The target is an XRE family transcriptional regulator from the Parcubacteria group, possibly just one domain of the protein.

Target sequence: MGRMIILHRTILQYLIECTQGVKYEFMTDISAKFGKKVKEIRLKKQMSQADLAKVLGVHSTYISGIERGVRNMALKNIERLAKALAVPIEDLIK

Starting nanobody, numbered sequentially along the chain: DVQLVESGGGVVQPGGSLRLSCVASGYTSSIASMGWYRQAPGKEREKVAHIYALGTAIYADSAKGRFTISRDESKNTVYLQMNSLRPEDTAAYYCRADTTSRPDGYWGQGTLVTVSS

In silico complex, binder last:
Amino acid sequence: MGRMIILHRTILQYLIECTQGVKYEFMTDISAKFGKKVKEIRLKKQMSQADLAKVLGVHSTYISGIERGVRNMALKNIERLAKALAVPIEDLIK
Amino acid sequence: DVQLVESGGGVVQPGGSLRLSCVASGYTSSIASMGWYRQAPGKEREKVAHIYALGTAIYADSAKGRFTISRDESKNTVYLQMNSLRPEDTAAYYCRADTTSRPDGYWGQGTLVTVSS
């Protein structure tokens, strides 16, 4: 009973991610890595999510979505992000 | 490397003013943003004010309306003008610089501000 519930929730979570299709699966791999890097750098720079949001002129939920890997950032905005975090753009992508 | 030297701390009565200065030297062309942080005895270090690379200044709620951060890039210096000082502002004040090459940033040695009657 409990093991079936755990598998059901895991399968349900996978199906939710798959409703976004191949694009969502692709986004979770690259977006998760990118979001983790953004969070690591932000914390080393002594910034809250709200601080970074204010510097970029966006809402803090945009930052949290990027960091969780559930939101993309347009390529043109990645340069602005690198400037706001005071790092080379390369540090965000590696 | 970047070296940071703070000055302007001291003892002042409540309601008084102080102006902190932080001069950066070394590889200063790498500095993207600068700011002021403080640590009171028994407390964790907290942001007071910071000027980021895009020109945005961020202030702690406790500093808004009383403190002003400014930066003179020609002198590689950041200032904190502190007005209407309160005993709760008593702390060691540290300058921080963020660079493109060191995500952990650089810290000064601190300057002590004491607000007492």
């Amino acid at each position: 009973m409990g093991r079936m519930i755990i598998l059901h929730r895991t399968i349900l979570q996978y199906l939710i991610e798959c409703t976004q299709g191949v694009k969502y699966e692709f986004m979770t791999d690259i977006s998760a890595k990118f979001g983790k890097k953004v969070k690591e750098i932000r914390l080393k720079k002594q910034m809250s999510q709200a601080d970074l949001a204010k510097v970029l002129g966006v809402h803090s939920t945009y930052i949290s979505g990027i960091e969780r890997g559930v939101r993309n950032m347009a390529l043109k905005n990645i340069e602005r992000l690198a400037k706001a975090l005071a790092v080379p753009i390369e540090d965000l992508i590696k | 490397d970047v070296q940071l030297v703070e000055s302007g701390g001291g003892v002042v009565q409540p309601g008084g003013s102080l102006r902190l200065s932080c001069v950066a030297s070394g590889y200063t062309s790498s500095i993207a943003s600068m700011g002021w942080y403080r640590q009171a005895p028994g407390k964790e270090r907290e942001k007071v004010a910071h000027i980021y690379a895009l020109g945005t200044a961020i202030y702690a709620d406790s500093a808004k309306g009383r403190f002003t951060i400014s930066r003179d890039e020609s002198k590689n210096t950041v200032y904190l003008q502190m007005n209407s000082l309160r005993p709760e502002d008593t702390a060691a004040y540290y300058c921080r610089a963020d660079t493109t090459s060191r995500p952990d940033g650089y810290w000064g040695q601190g300057t002590l501000v004491t607000v007492s009657s």

Nothing here is measured in a lab: the structures are computer predictions, and so is the effect of every change.

The first step makes A53D and L54N in the binder's CDR2 and T100V in CDR3. Predicted affinity is much higher, and this becomes the working design. Neither A53 nor L54 has a steady contact, whereas D53 forms a salt bridge with target K83 and N54 hydrogen-bonds to the backbone of target V55. T100 only grazes target A86, V87 and P88, while the nonpolar V100 settles against V87. Elsewhere, binder R45 gains a backbone hydrogen bond to target Q46, binder K47 loses its bond to that residue's backbone, and binder A32 and Y52 let go of target A86 and M47, respectively. All three substitutions make chemical sense, but their contributions cannot be separated.

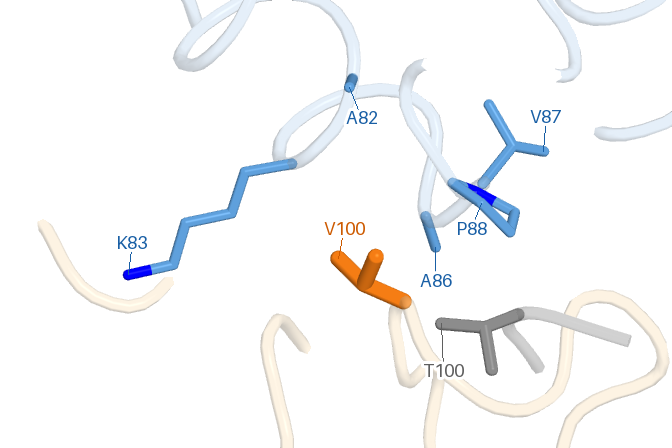
T100V beside target K83, A86, V87 and P88, with the old side chain gray, the new one orange and target residues blue. Dashes in these pictures mark polar contacts in a single prediction; the discussion ignores those that don't recur across predictions.

The next step combines T56V in CDR2 with V100S and P103Y in CDR3. Predicted affinity is lower, so the working design stays. V56 lies against target K54 and V55, as threonine does. Y103 keeps proline's backbone hydrogen bond to target K45 and its contact with V87, but trades P88 for D91. The small, polar S100 only brushes V87 and P88. Looser packing at 100 is a plausible cause, though the tyrosine could also be responsible.

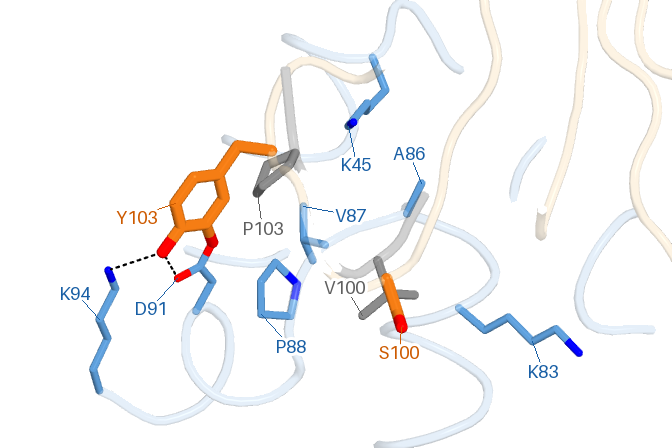
P103Y and V100S with target K45, V87, P88 and D91.

N54F, alone in CDR2, lowers predicted affinity and is dropped. The hydrogen bond from binder N54 to the backbone of target V55 disappears, and phenylalanine finds no lasting contact in its place. Binder P103 also comes away from target P88. Since the original leucine is similarly idle, this position seems to need a hydrogen-bonding group more than hydrophobic bulk.

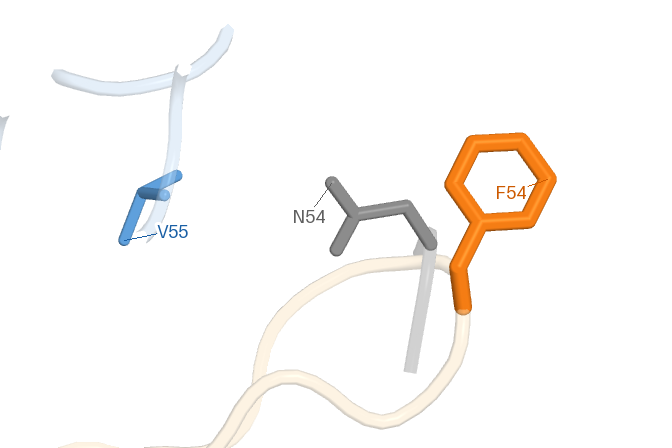
N54F next to target V55.

With T56R, predicted affinity is much lower, and threonine stays. Binder T56 rests on target K54 and V55, but the variant has no reliable docked structure from which to read new contacts. Arginine is long and positively charged, so crowding or repulsion by the target's lysine are reasonable guesses.

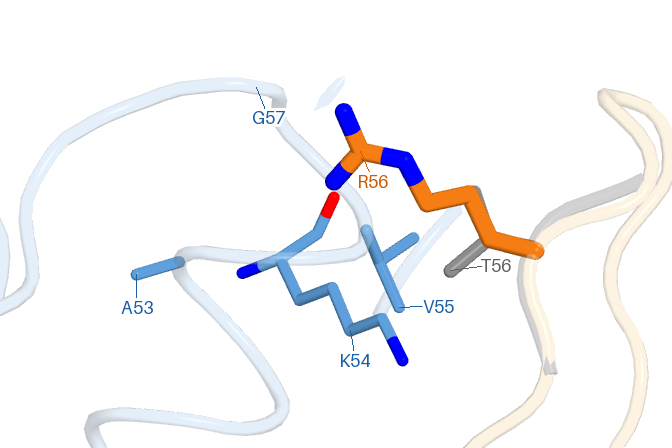
T56R laid onto the earlier design's pose, near target K54 and V55.

Another CDR2 substitution, I58K, gives much lower predicted affinity and is discarded. Binder I58 sits against target D51, K54 and V55. One might expect lysine to pair with D51, yet the model cannot place this variant with confidence. The likely lesson is that a nearby opposite charge does not make up for lost nonpolar packing, especially with target K54 also close.

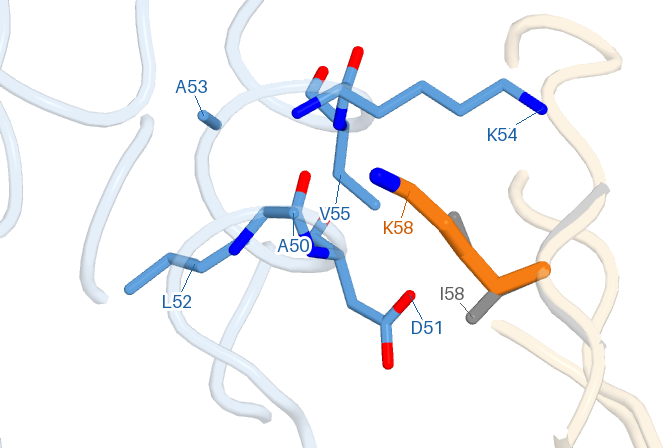
I58K laid onto the earlier design's pose, near target D51, K54 and V55.

D53Q, N54F, I58N and V100F then come together. Predicted affinity falls far below that of the working design, and none is kept. These binder positions supply the salt bridge to target K83, the hydrogen bond to V55, and packing around D51 and V87. No dependable pose emerges to show what replaces them. N54F is already known to be unfavorable in the predictions, but the share of the others is unclear.

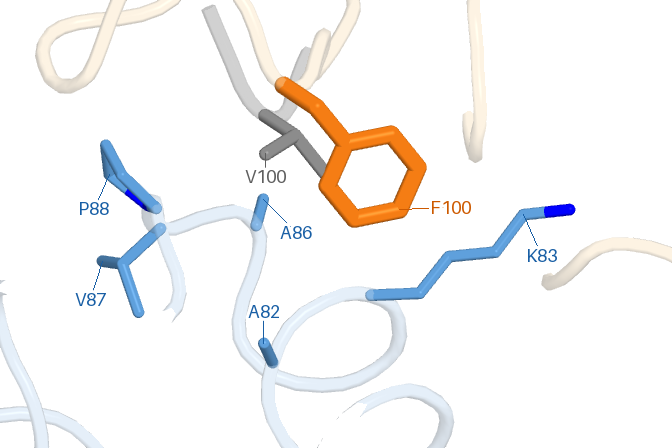
V100F laid onto the earlier design's pose, among target K83, A86, V87 and P88.

Y52P, in CDR2, sends predicted affinity much lower and is set aside. Binder Y52 leans on target V55, while the proline variant has no convincing binding pose. Proline removes the aromatic ring and restricts the backbone, and either change could unsettle this part of the binder.

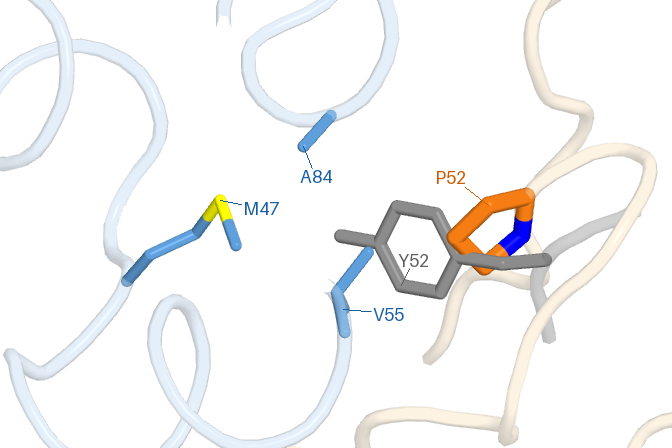
Y52P with target M47, V55 and A84.

For T56L and I58V in CDR2 with D98Q in CDR3, predicted affinity is much lower, leaving the working design as it is. The variant's placement is too uncertain to interpret. In the working design, D98 forms a salt bridge with target K45 and touches A86, and neutral glutamine cannot reproduce that charge pairing. The other two substitutions resize side chains that meet target K54 and V55, so several explanations remain open.

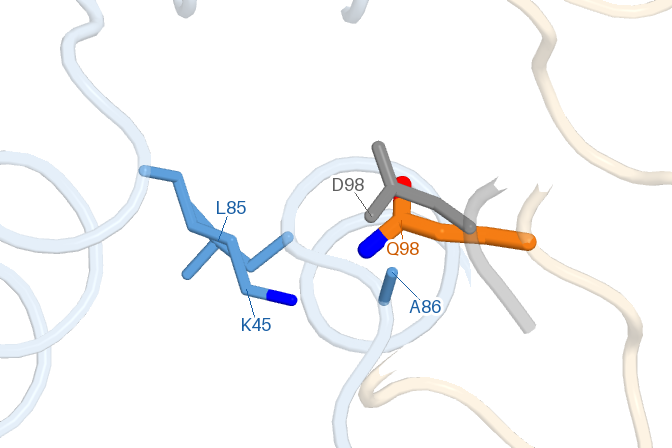
D98Q laid onto the earlier design's pose, near target K45 and A86.

Y52L also yields much lower predicted affinity and is not kept. Again no trustworthy pose replaces the one in which the binder's tyrosine meets target V55. This substitution is more informative than proline, because leucine is hydrophobic and leaves the backbone free. Hydrophobicity alone is apparently not enough, and the size or flat shape of the ring may matter.

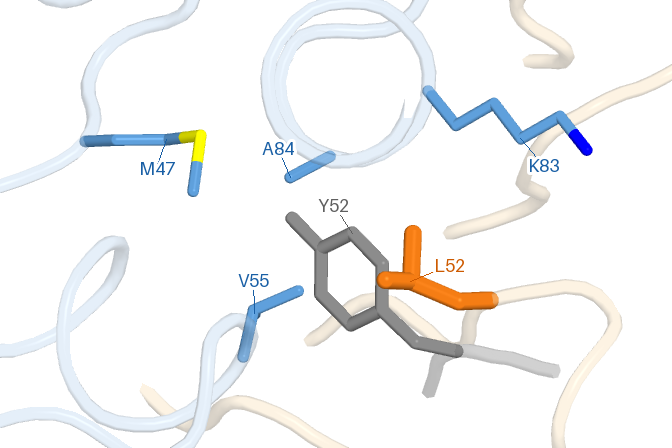
Y52L with target M47, V55, K83 and A84.

The following step rewrites CDR3 with D98V, T99E, V100T and P103A. Predicted affinity is much lower, and the old loop is retained. That loop reaches target K45 through D98 and the backbone of P103, packs along A86, V87 and P88, and makes only a glancing contact through T99. The new one gives no credible complex. Removing the acid, adding polarity at 100 and freeing the backbone at 103 could each contribute.

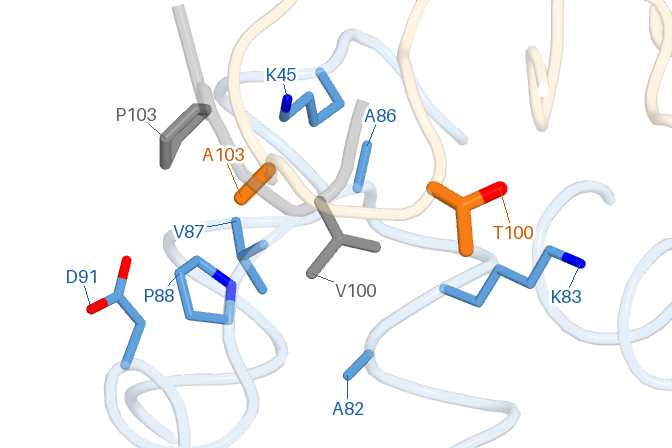
P103A and V100T laid onto the earlier design's pose, near target K45, A86, V87 and P88.

D53E, in CDR2, leaves predicted affinity about the same, and the working design keeps aspartate. Glutamate makes the same salt bridge with target K83. A lysine side chain is long and flexible, which probably lets it meet a carboxylate at either length.

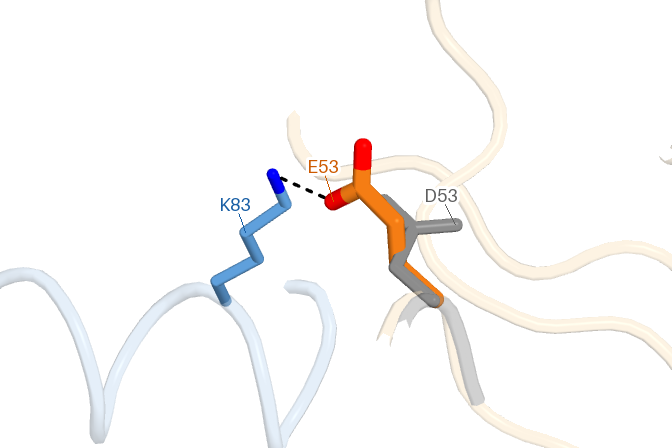
D53E facing target K83.

Y52A, D53Q and T56S in CDR2 are next joined by T99I in CDR3. The result is much lower predicted affinity, and all are dropped. The variant cannot be docked confidently. It gives up the ring that meets target V55, the charge that pairs with K83 and a methyl group near K54, while enlarging a residue that hardly reaches A86. Given Y52P and Y52L, losing the ring might suffice, but this step does not isolate it.

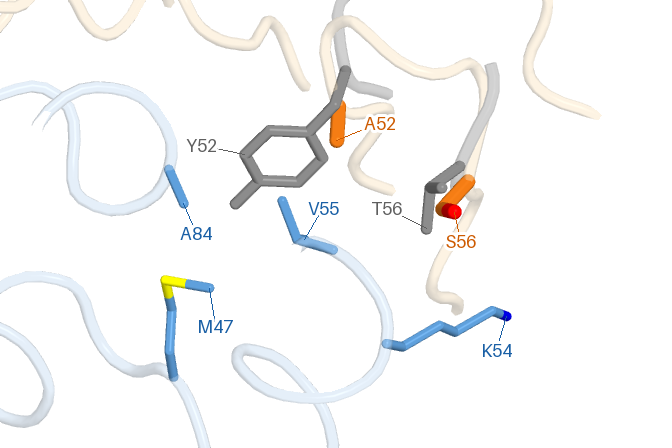
T56S and Y52A with target M47, K54, V55 and A84.

With Y52F, predicted affinity is higher, and the substitution enters the working design. Phenylalanine keeps the contact with target V55 and adds one with M47. Binder I58 shifts too, gaining target M47 while leaving K54 and V55. Only a hydroxyl has been removed, which suggests that this nonpolar patch prefers a plain aromatic ring. That reading also fits the results for leucine and proline.

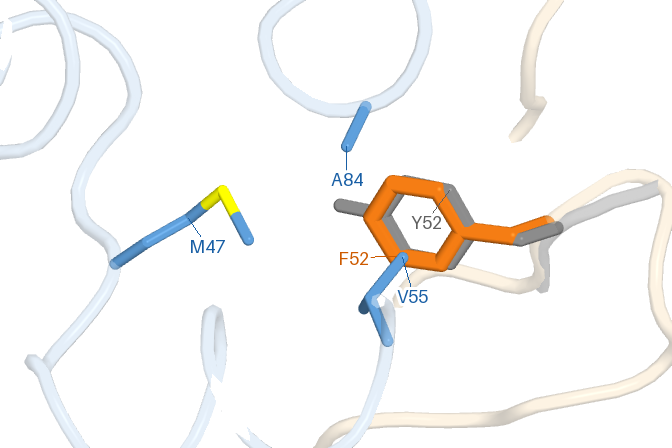
Y52F with target M47, V55 and A84.

F52Y, N54M and T56D in CDR2, together with D98A in CDR3, make predicted affinity much lower and are not carried forward. There is no reliable pose to inspect. The step undoes the preceding change and removes the side chains that hydrogen-bond to target V55 and pair with target K45. Aspartate at 56 might in principle attract target K54, but it also puts a charge beside nonpolar V55. No single cause can be picked out.

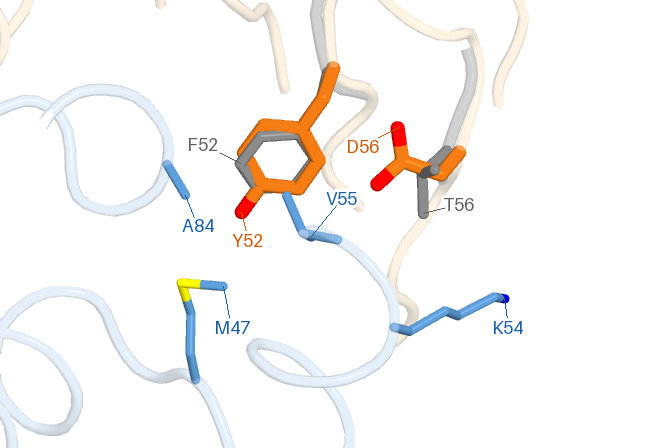
F52Y and T56D laid onto the earlier design's pose, near target M47, K54 and V55.

The next step makes A32D in CDR1, D53Q and T56V in CDR2, and T99S in CDR3. Predicted affinity is higher, and all four join the working design. The salt bridge to target K83 changes hands: D32 forms it where alanine scarcely reaches, while Q53 has no steady contact. V56 preserves the packing on target K54 and V55, S99 skims A86 as threonine does, and binder F52 loses target M47. The earlier variants containing D53Q offer no replacement acid for K83, so this one suggests that the partner can come from either loop. Which substitution produces the gain is unresolved.

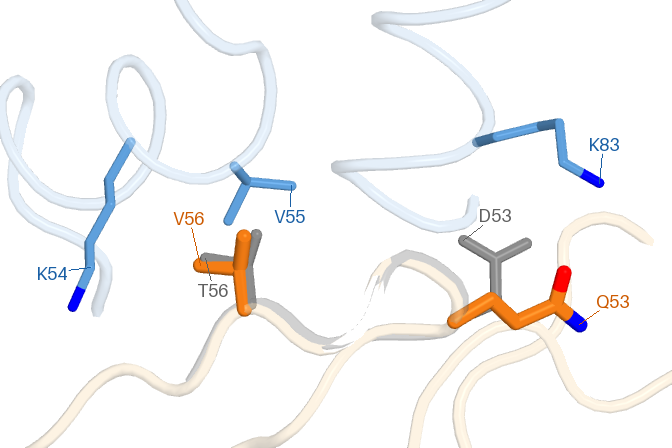
T56V and D53Q with target K54, V55 and K83.

I58V in CDR2, with R96L and P103W in CDR3, gives much lower predicted affinity and is set aside. The shorter V58 keeps target D51 but loses M47, and the bulky W103 meets target K44 instead of P88. L96 removes a positive charge close to target K45 but makes no lasting contact. Meanwhile, binder Y37 and K47 gain hydrogen bonds to the backbones of target K45 and Q46, respectively, and binder F52 regains target M47. Lost packing may outweigh these gains, though the contacts do not clearly explain so large a drop.

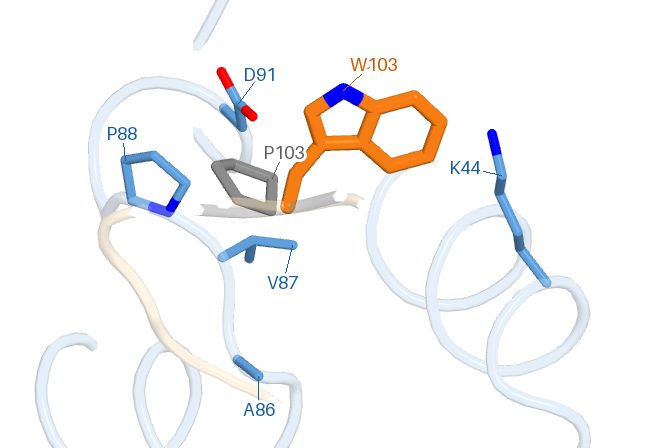
P103W with target K44, V87, P88 and D91.

With D32S, F52Y, S99T and V100T, spread over all three CDRs, predicted affinity is much lower, and the working design stands. S32 only brushes target K83 and A86, so the salt bridge is gone, and Q53 has no charge to restore it. Y52 touches target V55 and A84, T99 grazes A86 and V87, and T100 keeps valine's contacts with K83, A86 and V87. Binder P103 gains a backbone hydrogen bond to target K45. The missing salt bridge is a natural suspect, but the added hydroxyls at 52 and 100 may also carry a cost.

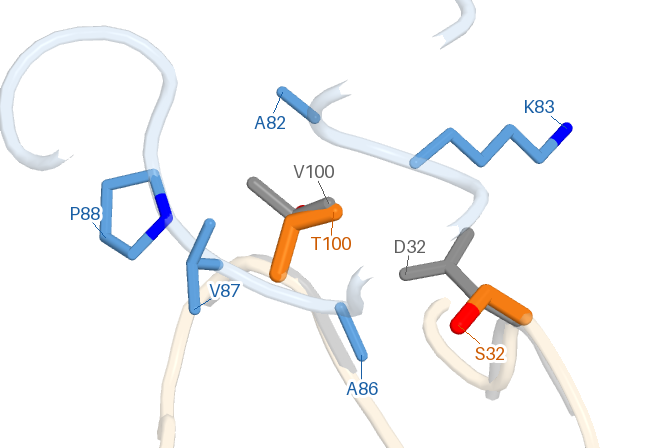
V100T and D32S with target K83, A86, V87 and P88.

The best design overall carries A32D, Y52F, A53Q, L54N, T56V, T99S and T100V. Its modelled interface is confident, and its predicted affinity is much higher than that of the starting nanobody.

Final sequence: DVQLVESGGGVVQPGGSLRLSCVASGYTSSIDSMGWYRQAPGKEREKVAHIFQNGVAIYADSAKGRFTISRDESKNTVYLQMNSLRPEDTAAYYCRADSVSRPDGYWGQGTLVTVSS

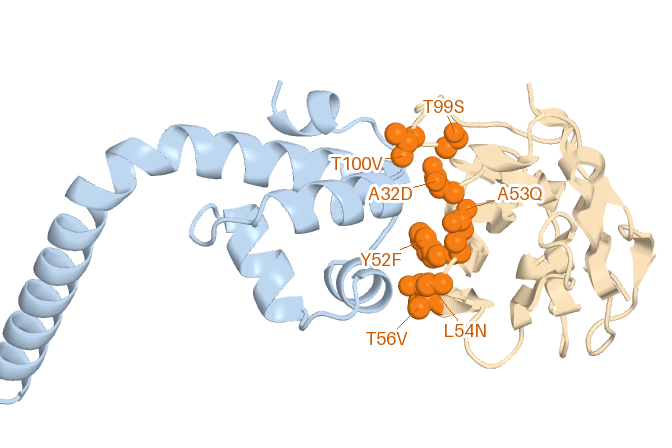
The whole final complex, with the target pale blue, the binder pale orange and side chains that differ from the start as orange spheres.

Around target M47, D51, K54 and V55, the predictions favor closely fitted nonpolar side chains on the binder: phenylalanine at 52, valine or the similarly shaped threonine at 56, and isoleucine at 58. They also favor asparagine at binder position 54 for its hydrogen bond to the backbone of V55. Along target A86, V87 and P88, the best design uses V100 and P103, although neither is tested alone. Binder framework residues R45 and K47 add hydrogen bonds around target K45 and Q46.

The predictions also favor acidic partners for target K83 and K45. The partner for K83 can be aspartate at binder position 32, or aspartate or glutamate at 53, while binder D98 pairs with K45. Every variant that leaves either lysine without its acid has much lower predicted affinity, though always alongside other substitutions. The clearest things to avoid in the binder are a nonaromatic residue at 52, a bulky hydrophobic residue at 54, and a long, positively charged side chain at 56 or 58.